# An antibody Fv against a COX assembly protein

The starting design was an antibody Fv whose CDR-H3 and light-chain loops lay against a largely helical target, the COX assembly mitochondrial protein from Marchantiales.

Target: MSSEQATGLDIDEDRKRRCRGKLFALEDCQRKYRKEPERGMMCKHLNHAAALCLISCVCPEAVESVQYHCSSRGNTSKRQQCQRAQARLQFCIEDQQKSS

Starting design: VH: QVQLVQSGGEVKKPGASVKVSCKASGYTFKKYGLSWVRQAPGQGLEWMGWIYPLLGNTNYEQKFQGRVTMTTDTSTGTAYMELRSLTSDDTAVYYCARDKLKPIVYNYPHALGVWGQGTTVTVSS VL: DIQLTQSPDSLAVSLGERATINCKSSQSLDYDILFGMSFAWYQQKPGQPPKLLIYWVSRRASGVPDRFSGSGSGTDFTLTISSLQAEDVAVYYCQQGSYYPTTFGGGTKVDIK

This is the structural model for those sequences.
């Protein structure tokens, strides 16, 4: 199964190839757990890893900002910075919808 | 510009099947997942299942597993939902609805951004 | 399955006043630091399909007026209409997509007092 078939995002083949291992791992998990709710529960971390890799291909700076600002617990200022980073990522993900 | 246009209403007898179509336009059909959602008279919304046309994979709500088949024809941009072994409890308006965003990785929908006009299916003896 | 319980079942609000709709889930919904929480609100007017208002808890869909806002976390979520307009008379539904199967609340009917 090609890596393009696992996502609806428009990602060039070179970038998508970097996520191939994570996509295959997710697919293997989903073949092993064919029925919900077990599939969602057992494959959750692999789904997160694959999604993060694909989003990093199209929104690398926004993902980096979330990872930086949301990696530690903190006061109100640090929570606000994380929230802004998350909003920026959400805007970037939506921007990727324009290409199709 | 994005539109989902469904087939007309139907009256069925118990035990029959119904197949509802949903013609999509204004976007790249294969790149967005589609859900089917029904609403019985005076009731709320009930998710039935989801299909991703690019891969052809489906995820059905357990209650409908074995009775429902969701398919697409990517050459015409049309989705289909067939519900078999109808009973009066299946009387409802059936909606197709497109995901707000392209799926990043797959299993089931999140938010439904575009809805068809609905197809009324009445099951009566 | 996750049950979403909306309150109130119906509510009447004077034009220009605030309307508040609550939705409570039967268990805490997962927060994904990368994607947020899969939680949405829909508006449905008589004879029409539902229309997406809010997704990712608080993100307004395109074309939705800024008098609509969403908030919440854990088990408790809120849709607020800051200044009710005549065209806002409808039934409102919440939806969670964090857990299979995706589920909807039972609806809240909003009318003008």
């Amino acid at each position: 199964m090609s890596s393009e078939q696992a996502t609806g995002l428009d990602i060039d083949e070179d970038r998508k190839r970097r996520c191939r291992g994570k996509l295959f791992a997710l697919e293997d998990c989903q073949r092993k757990y064919r029925k919900e709710p077990e599939r969602g529960m057992m494959c959750k971390h692999l789904n997160h890893a694959a999604a993060l890799c694909l989003i990093s291909c199209v929104c690398p700076e926004a993902v980096e900002s979330v990872q930086y600002h949301c990696s530690s617990r903190g006061n109100t200022s640090k929570r606000q910075q994380c929230q802004r980073a998350q909003a920026r990522l959400q805007f970037c993900i939506e921007d990727q919808q324009k290409s199709s | 510009q994005v539109q989902l246009v469904q087939s007309g209403g139907e009256v069925k007898k118990p035990g029959a099947s119904v197949k509802v179509s949903c013609k999509a336009s204004g976007y790249t059909f294969k790149k967005y997942g589609l859900s089917w959602v029904r609403q019985a008279p005076g009731q709320g919304l009930e998710w039935m299942g989801w299909i991703y046309p690019l891969l052809g994979n489906t995820n059905y709500e357990q209650k409908f597993q074995g009775r429902v088949t969701m398919t697409t024809d990517t050459s015409t941009g049309t989705a289909y939902m067939e519900l078999r072994s109808l009973t009066s409890d299946d009387t409802a308006v059936y909606y197709c609805a497109r995901d707000k965003l392209k799926p990043i990785v797959y299993n089931y929908p999140h938010a439904l951004g575009v809805w068809g006009q609905g197809t009324t299916v009445t099951v009566s003896s | 399955d996750i049950q979403l319980t909306q309150s109130p079942d119906s509510l009447a609000v004077s034009l220009g006043e605030r309307a508040t709709i609550n939705c409570k889930s039967s268990q805490s919904l997962d927060y994904d630091i990368l994607f947020g929480m899969s939680f949405a609100w829909y508006q449905q007017k008589p004879g029409q399909p539902p229309k997406l208002l809010i997704y990712w808890v608080s993100r307004r869909a395109s074309g939705v007026p800024d008098r609509f806002s969403g908030s919440g976390s854990g088990t408790d979520f809120t849709l607020t209409i800051s200044s009710l307009q005549a065209e806002d008379v409808a039934v409102y539904y919440c939806q969670q997509g964090s857990y299979y199967p995706t589920t909807f609340g039972g609806g809240t009917k909003v009318d003008i007092k």

Every structure and binding verdict here came from computation, not experiment. Numbering is sequential along each chain, with H: and L: marking the antibody's heavy and light chains; residues without a prefix are the target's.

H:I104, H:V105, L:L34 and L:F35 covered a nonpolar patch around A51 and I55. On one side, L:Y55, L:W56 and L:R59 met the helix bearing Q90 and E94; on the other, L:Y100 rested against E36. Each new design was compared with the reference, the best design up to that point.

## The rim of the interface

The first design, H:Y52F, was about as good a predicted binder as the start. The CDR-H2 tyrosine had only grazed T7 and G8, and phenylalanine still grazed T7, so the hydroxyl seemed to contribute little.

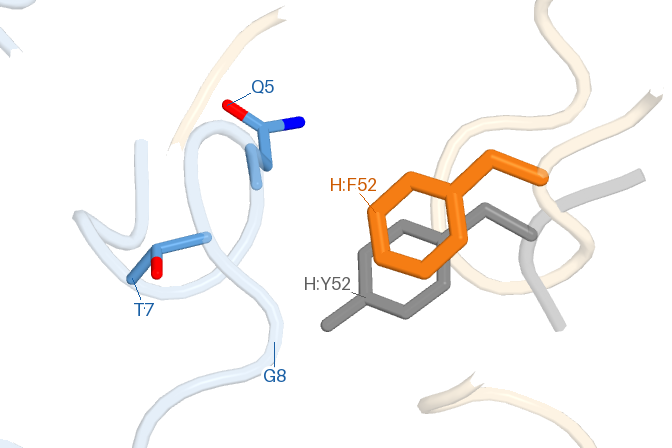
H:Y52F near Q5, T7 and G8, with the old side chain gray, the new one orange and target residues blue. Here and below, any dashes link polar atoms that lie close in one sampled model; a bond that most other predictions lack is treated as absent in the text.

L:R59H also performed on a par with the reference in silico. In CDR-L2, arginine had lain against F91 and formed a salt bridge with E94, whereas the shorter, mostly neutral histidine just brushed Q90. That exposed bridge was apparently dispensable.

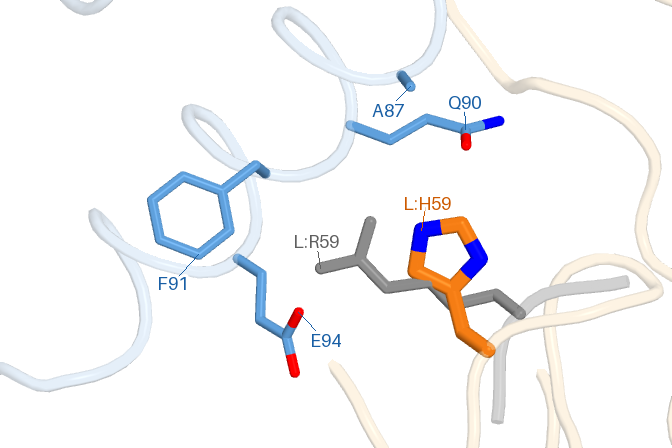
L:R59H beside A87, Q90, F91 and E94.

Combining L:Y55N with L:Y100D gave a poorer predicted binder. The framework tyrosine L:Y55 had packed against E94 and hydrogen-bonded to it, while L:Y100 in CDR-L3 had leaned on E36. Neither small polar replacement held a contact. The pose shifted, and although H:K100 found a salt bridge with E94, CDR-H3 lost hydrogen bonds to G8 and Q97. Either mutation, or both, could have been responsible.

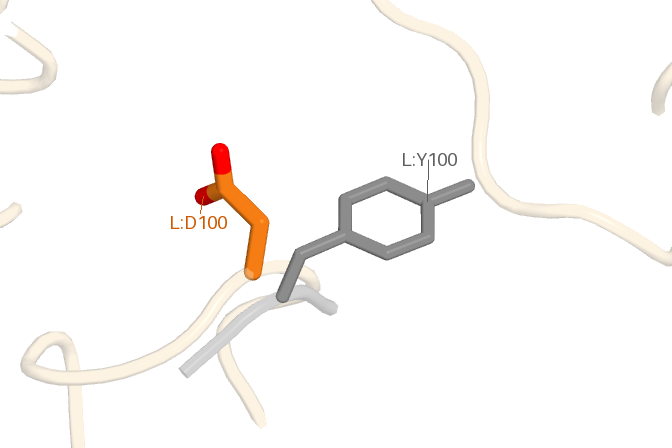
L:Y100D, with the old binder laid onto the new pose and no target residue close enough to draw.

## CDR-H3 and the neighboring loops

H:N107K was expected to be a stronger binder and became the reference. The asparagine had skimmed R39, and the lysine had no lasting contact. Elsewhere, L:Y31 traded its hydrogen bond to Q86 for packing on K44, and H:I104 lost a backbone hydrogen bond to T7. These contacts did not explain the gain.

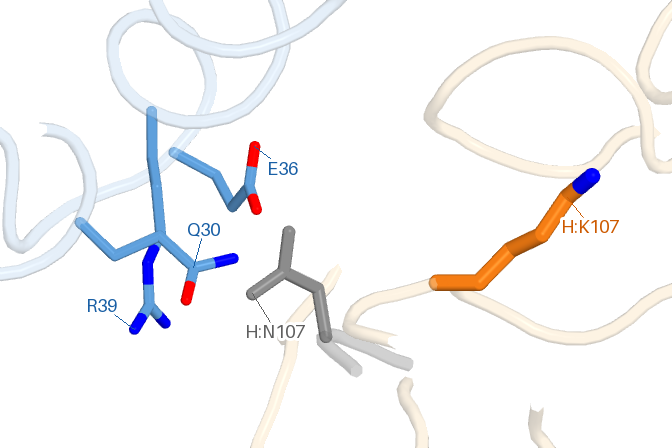
H:N107K with Q30, E36 and R39.

With H:K31Q and L:Y31W, the design was about as likely to bind as before, by the model. In CDR-H1, lysine and glutamine alike only grazed S100. In CDR-L1, tryptophan failed to keep the tyrosine's contact with K44, so the larger ring bought no extra packing.

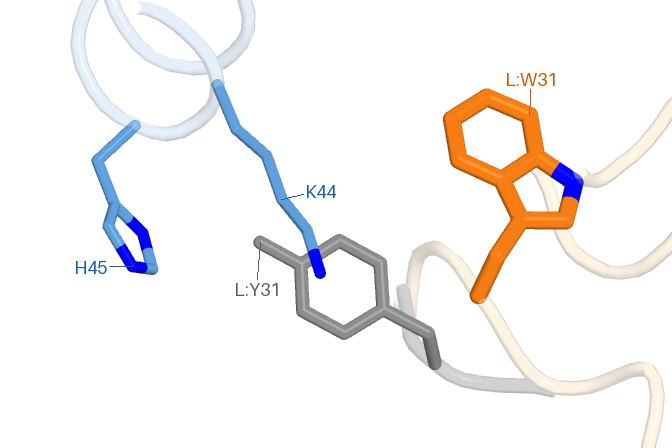
L:Y31W near K44 and H45.

H:N57D together with L:Y31N outperformed the reference in silico, and both were carried forward. Where the CDR-H2 asparagine had held no contact, aspartate came just within reach of R39, a plausible attraction between opposite charges. L:N31 let go of K44. Meanwhile, H:V105 gained packing on N47 and L:F35 on A51, while H:I104 left A51 and L:D32 lost its hydrogen bond to H48. Neither mutation could be credited alone.

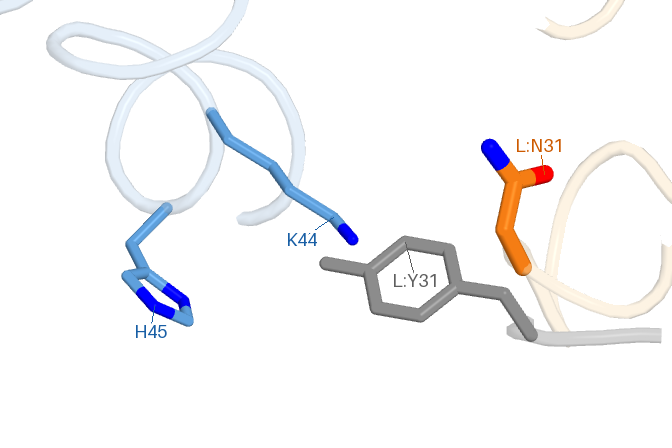
L:Y31N near K44 and H45.

## The nonpolar patch and the adjoining helix

Pairing H:V105L with L:I33T left predicted binding essentially unchanged. Valine had sat against L26, N47, A50 and A51; the longer leucine gave up N47 but reached L23 and L54. Isoleucine had packed on V66 and C70, with a backbone hydrogen bond to Q86, whereas the smaller, more polar threonine made only glancing contacts. A gain may have offset a loss, or both changes may have mattered little.

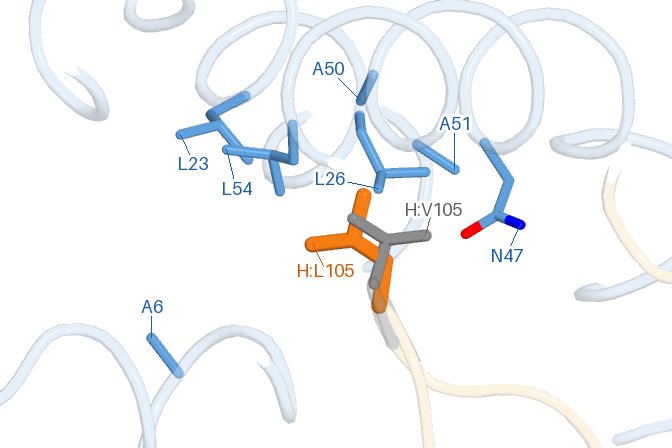
H:V105L among A6, L23, L26, N47, A50, A51 and L54.

The design carrying H:I104V and L:Y100P was expected to be a much weaker binder. Isoleucine had packed on L9; valine instead met A51 and I55 and made a backbone hydrogen bond to T7. Proline scarcely reached E36 and P37, which the tyrosine ring had covered. Lost packing, or proline's constraint on the CDR-L3 backbone, could have contributed, though the mutations were not separated.

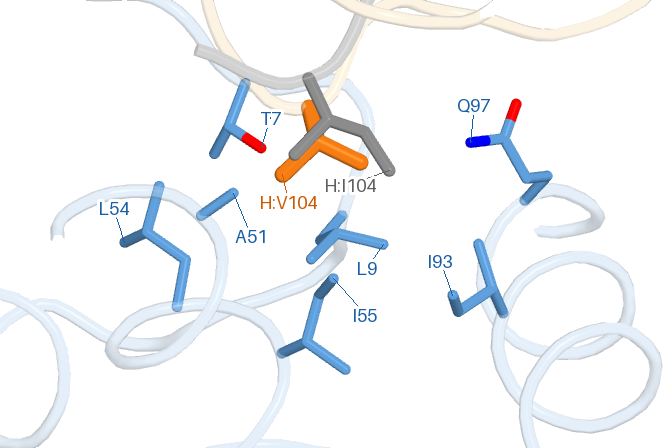
H:I104V among T7, L9, A51, L54, I55, I93 and Q97.

L:F35Y made no appreciable difference in silico. Phenylalanine had packed on A51 and I55, while tyrosine only brushed Q90. A hydroxyl is an awkward addition to a nonpolar patch, yet the lost contacts carried no evident penalty.

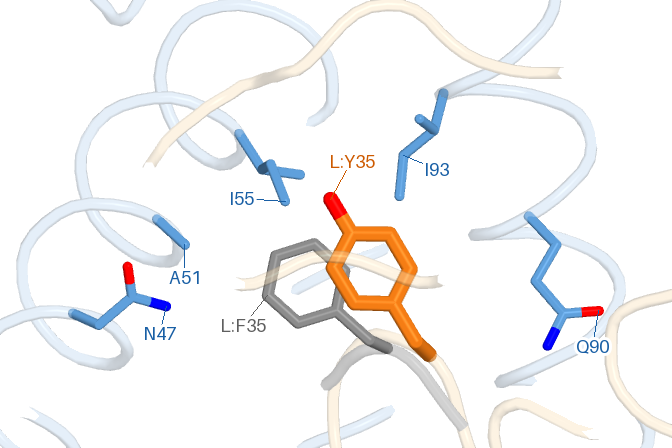
L:F35Y with N47, A51, I55, Q90 and I93.

H:L101P plus L:W56I made the design far less likely to bind, by the model. Leucine had spanned E94 and Q97, and proline kept only Q97. Tryptophan had covered Q90 and E94, while isoleucine met A87 and Q90. Both positions thus released E94, and the pose shifted: H:K102 lost its packing on Q97, and H:V105 left L26 and N47. Fresh packing by H:P103 and H:I104 evidently did not compensate. The large side chains may have helped hold the Fv in register on this helix.

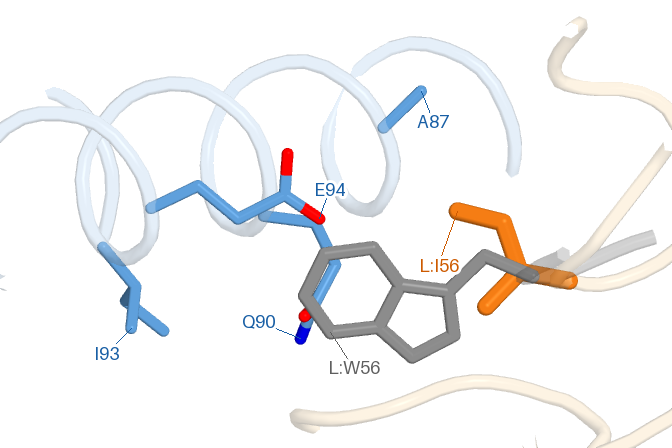
L:W56I beside A87, Q90, I93 and E94.

## Loop positions around the contact surface

L:M37E was neither a better nor a poorer predicted binder. Neither methionine nor glutamate kept hold of the target from this CDR-L1 position. Hydrogen bonds appeared from the H:Y106 backbone to N47 and from L:D32 to H48, without evident benefit.

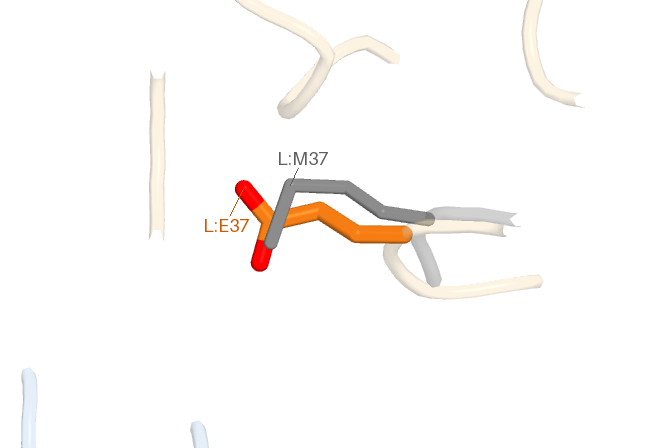
L:M37E, with no target residue close enough to draw.

The double mutation H:K31D and L:N31D likewise matched the reference in silico. H:D31 lost the lysine's faint touch on S100, and L:D31 grazed Q86 where asparagine had been free. These peripheral sites seemed to tolerate negative charge.

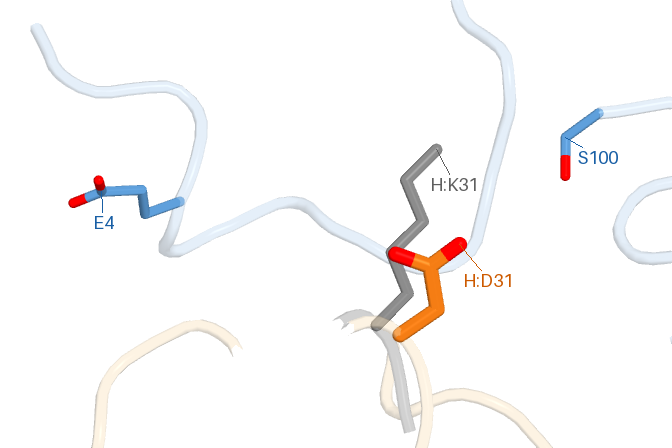
H:K31D near E4 and S100.

H:G113D was expected to bind about as well as the reference. Neither residue engaged the target from this position at the base of CDR-H3. H:L55 picked up A6, while H:L101 slipped off E94.

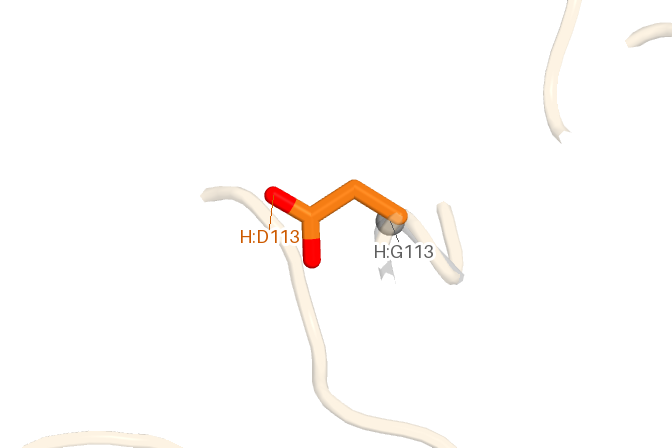
H:G113D, with no target residue near enough to show.

H:Y106R with L:F39L produced a better predicted binder, which became the reference. The CDR-H3 tyrosine had packed on Q30, but arginine held no stable contact, and neither residue at L:39 engaged the target. H:Y52 gained packing on A6. An indirect effect on loop shape was possible, but the contacts offered no clear explanation and could not divide the credit.

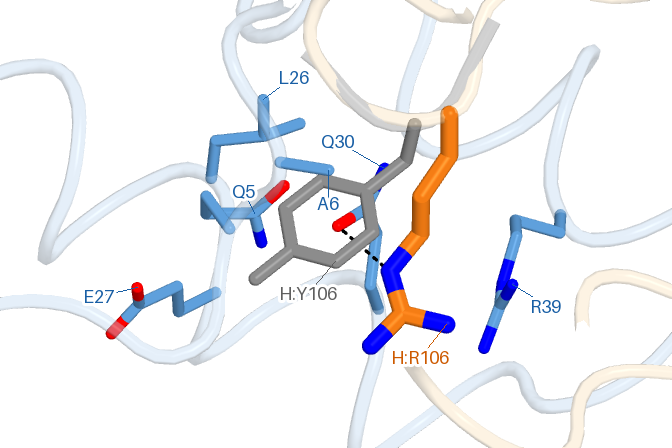
H:Y106R with Q5, A6, L26, E27, Q30 and R39.

On its own, L:Y100T underperformed in silico. Threonine held neither E36 nor P37, and H:Y52 and H:L54 also lost A6. A broad ring can lie against a proline and the nonpolar stem of a glutamate. Aspartate, proline and threonine all lacked that reach, and all appeared in poorer predicted binders, suggesting that this packing mattered.

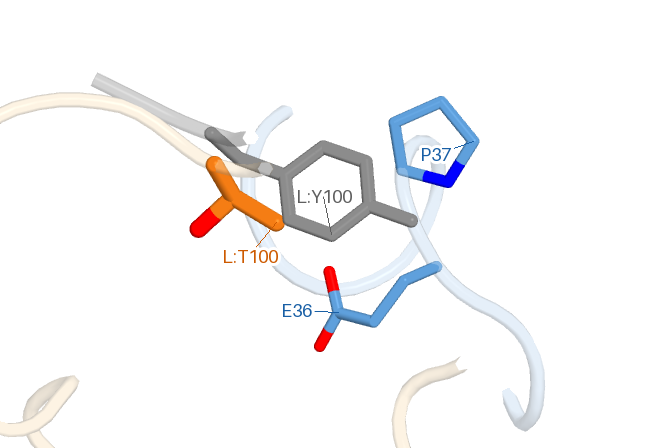
L:Y100T beside E36 and P37.

L:D30G was less likely to bind, by the model. The aspartate had no persistent target contact in the reference, nor did glycine. Yet L:F35 lost I55 and its backbone hydrogen bond to Q90, and L:Y100 lost P37, despite new hydrogen bonds from L:N31 and L:D32 to Q86. Glycine's flexibility may have loosened CDR-L1.

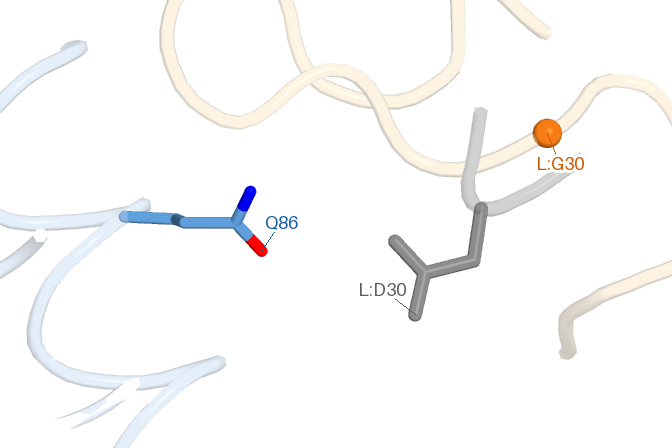
L:D30G near Q86.

## What the target wants from a binder

The best design carried H:N57D, H:Y106R, H:N107K, L:Y31N and L:F39L. It was a far better predicted binder than the start, with a confidently modelled interface in which H:D57 formed a salt bridge with R39.

Final design: VH: QVQLVQSGGEVKKPGASVKVSCKASGYTFKKYGLSWVRQAPGQGLEWMGWIYPLLGDTNYEQKFQGRVTMTTDTSTGTAYMELRSLTSDDTAVYYCARDKLKPIVRKYPHALGVWGQGTTVTVSS VL: DIQLTQSPDSLAVSLGERATINCKSSQSLDNDILFGMSLAWYQQKPGQPPKLLIYWVSRRASGVPDRFSGSGSGTDFTLTISSLQAEDVAVYYCQQGSYYPTTFGGGTKVDIK

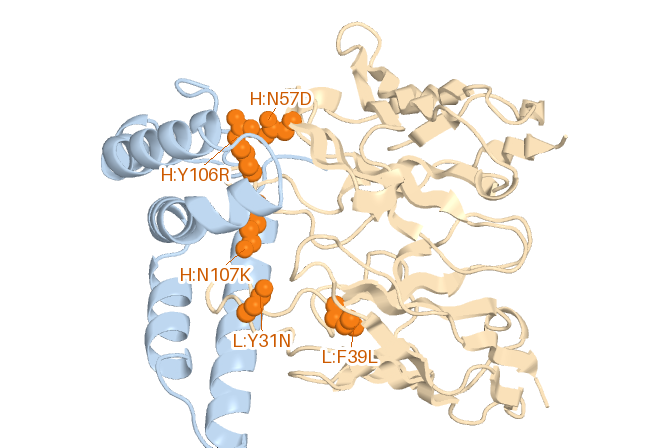
The final complex, with the target pale blue, the binder pale orange and side chains that differ from the start as orange spheres.

The predictions favored a nonpolar center, with H:I104 on L9, H:V105 on L26 and A51, and L:L34 and L:F35 over A51 and I55. Along the adjoining helix, they favored keeping large side chains: L:W56 on Q90, L:Y55 on E94, and H:L101 and H:K102 reaching Q97. Evidence for individual residues there was limited, since they changed only in pairs or not at all. The clearest preference was for tyrosine at L:100, against E36 and P37.

Around this core, the predictions favored lysine at H:107 and, as parts of paired mutations, aspartate at H:57, asparagine at L:31, arginine at H:106 and leucine at L:39. They argued against small residues at L:100, glycine at L:30, and paired changes that shrank the side chains on E94 or introduced proline into the contacting loops. Extra contacts alone did not guarantee a better predicted binder, and some residues with no steady contact still mattered, perhaps by shaping their loops.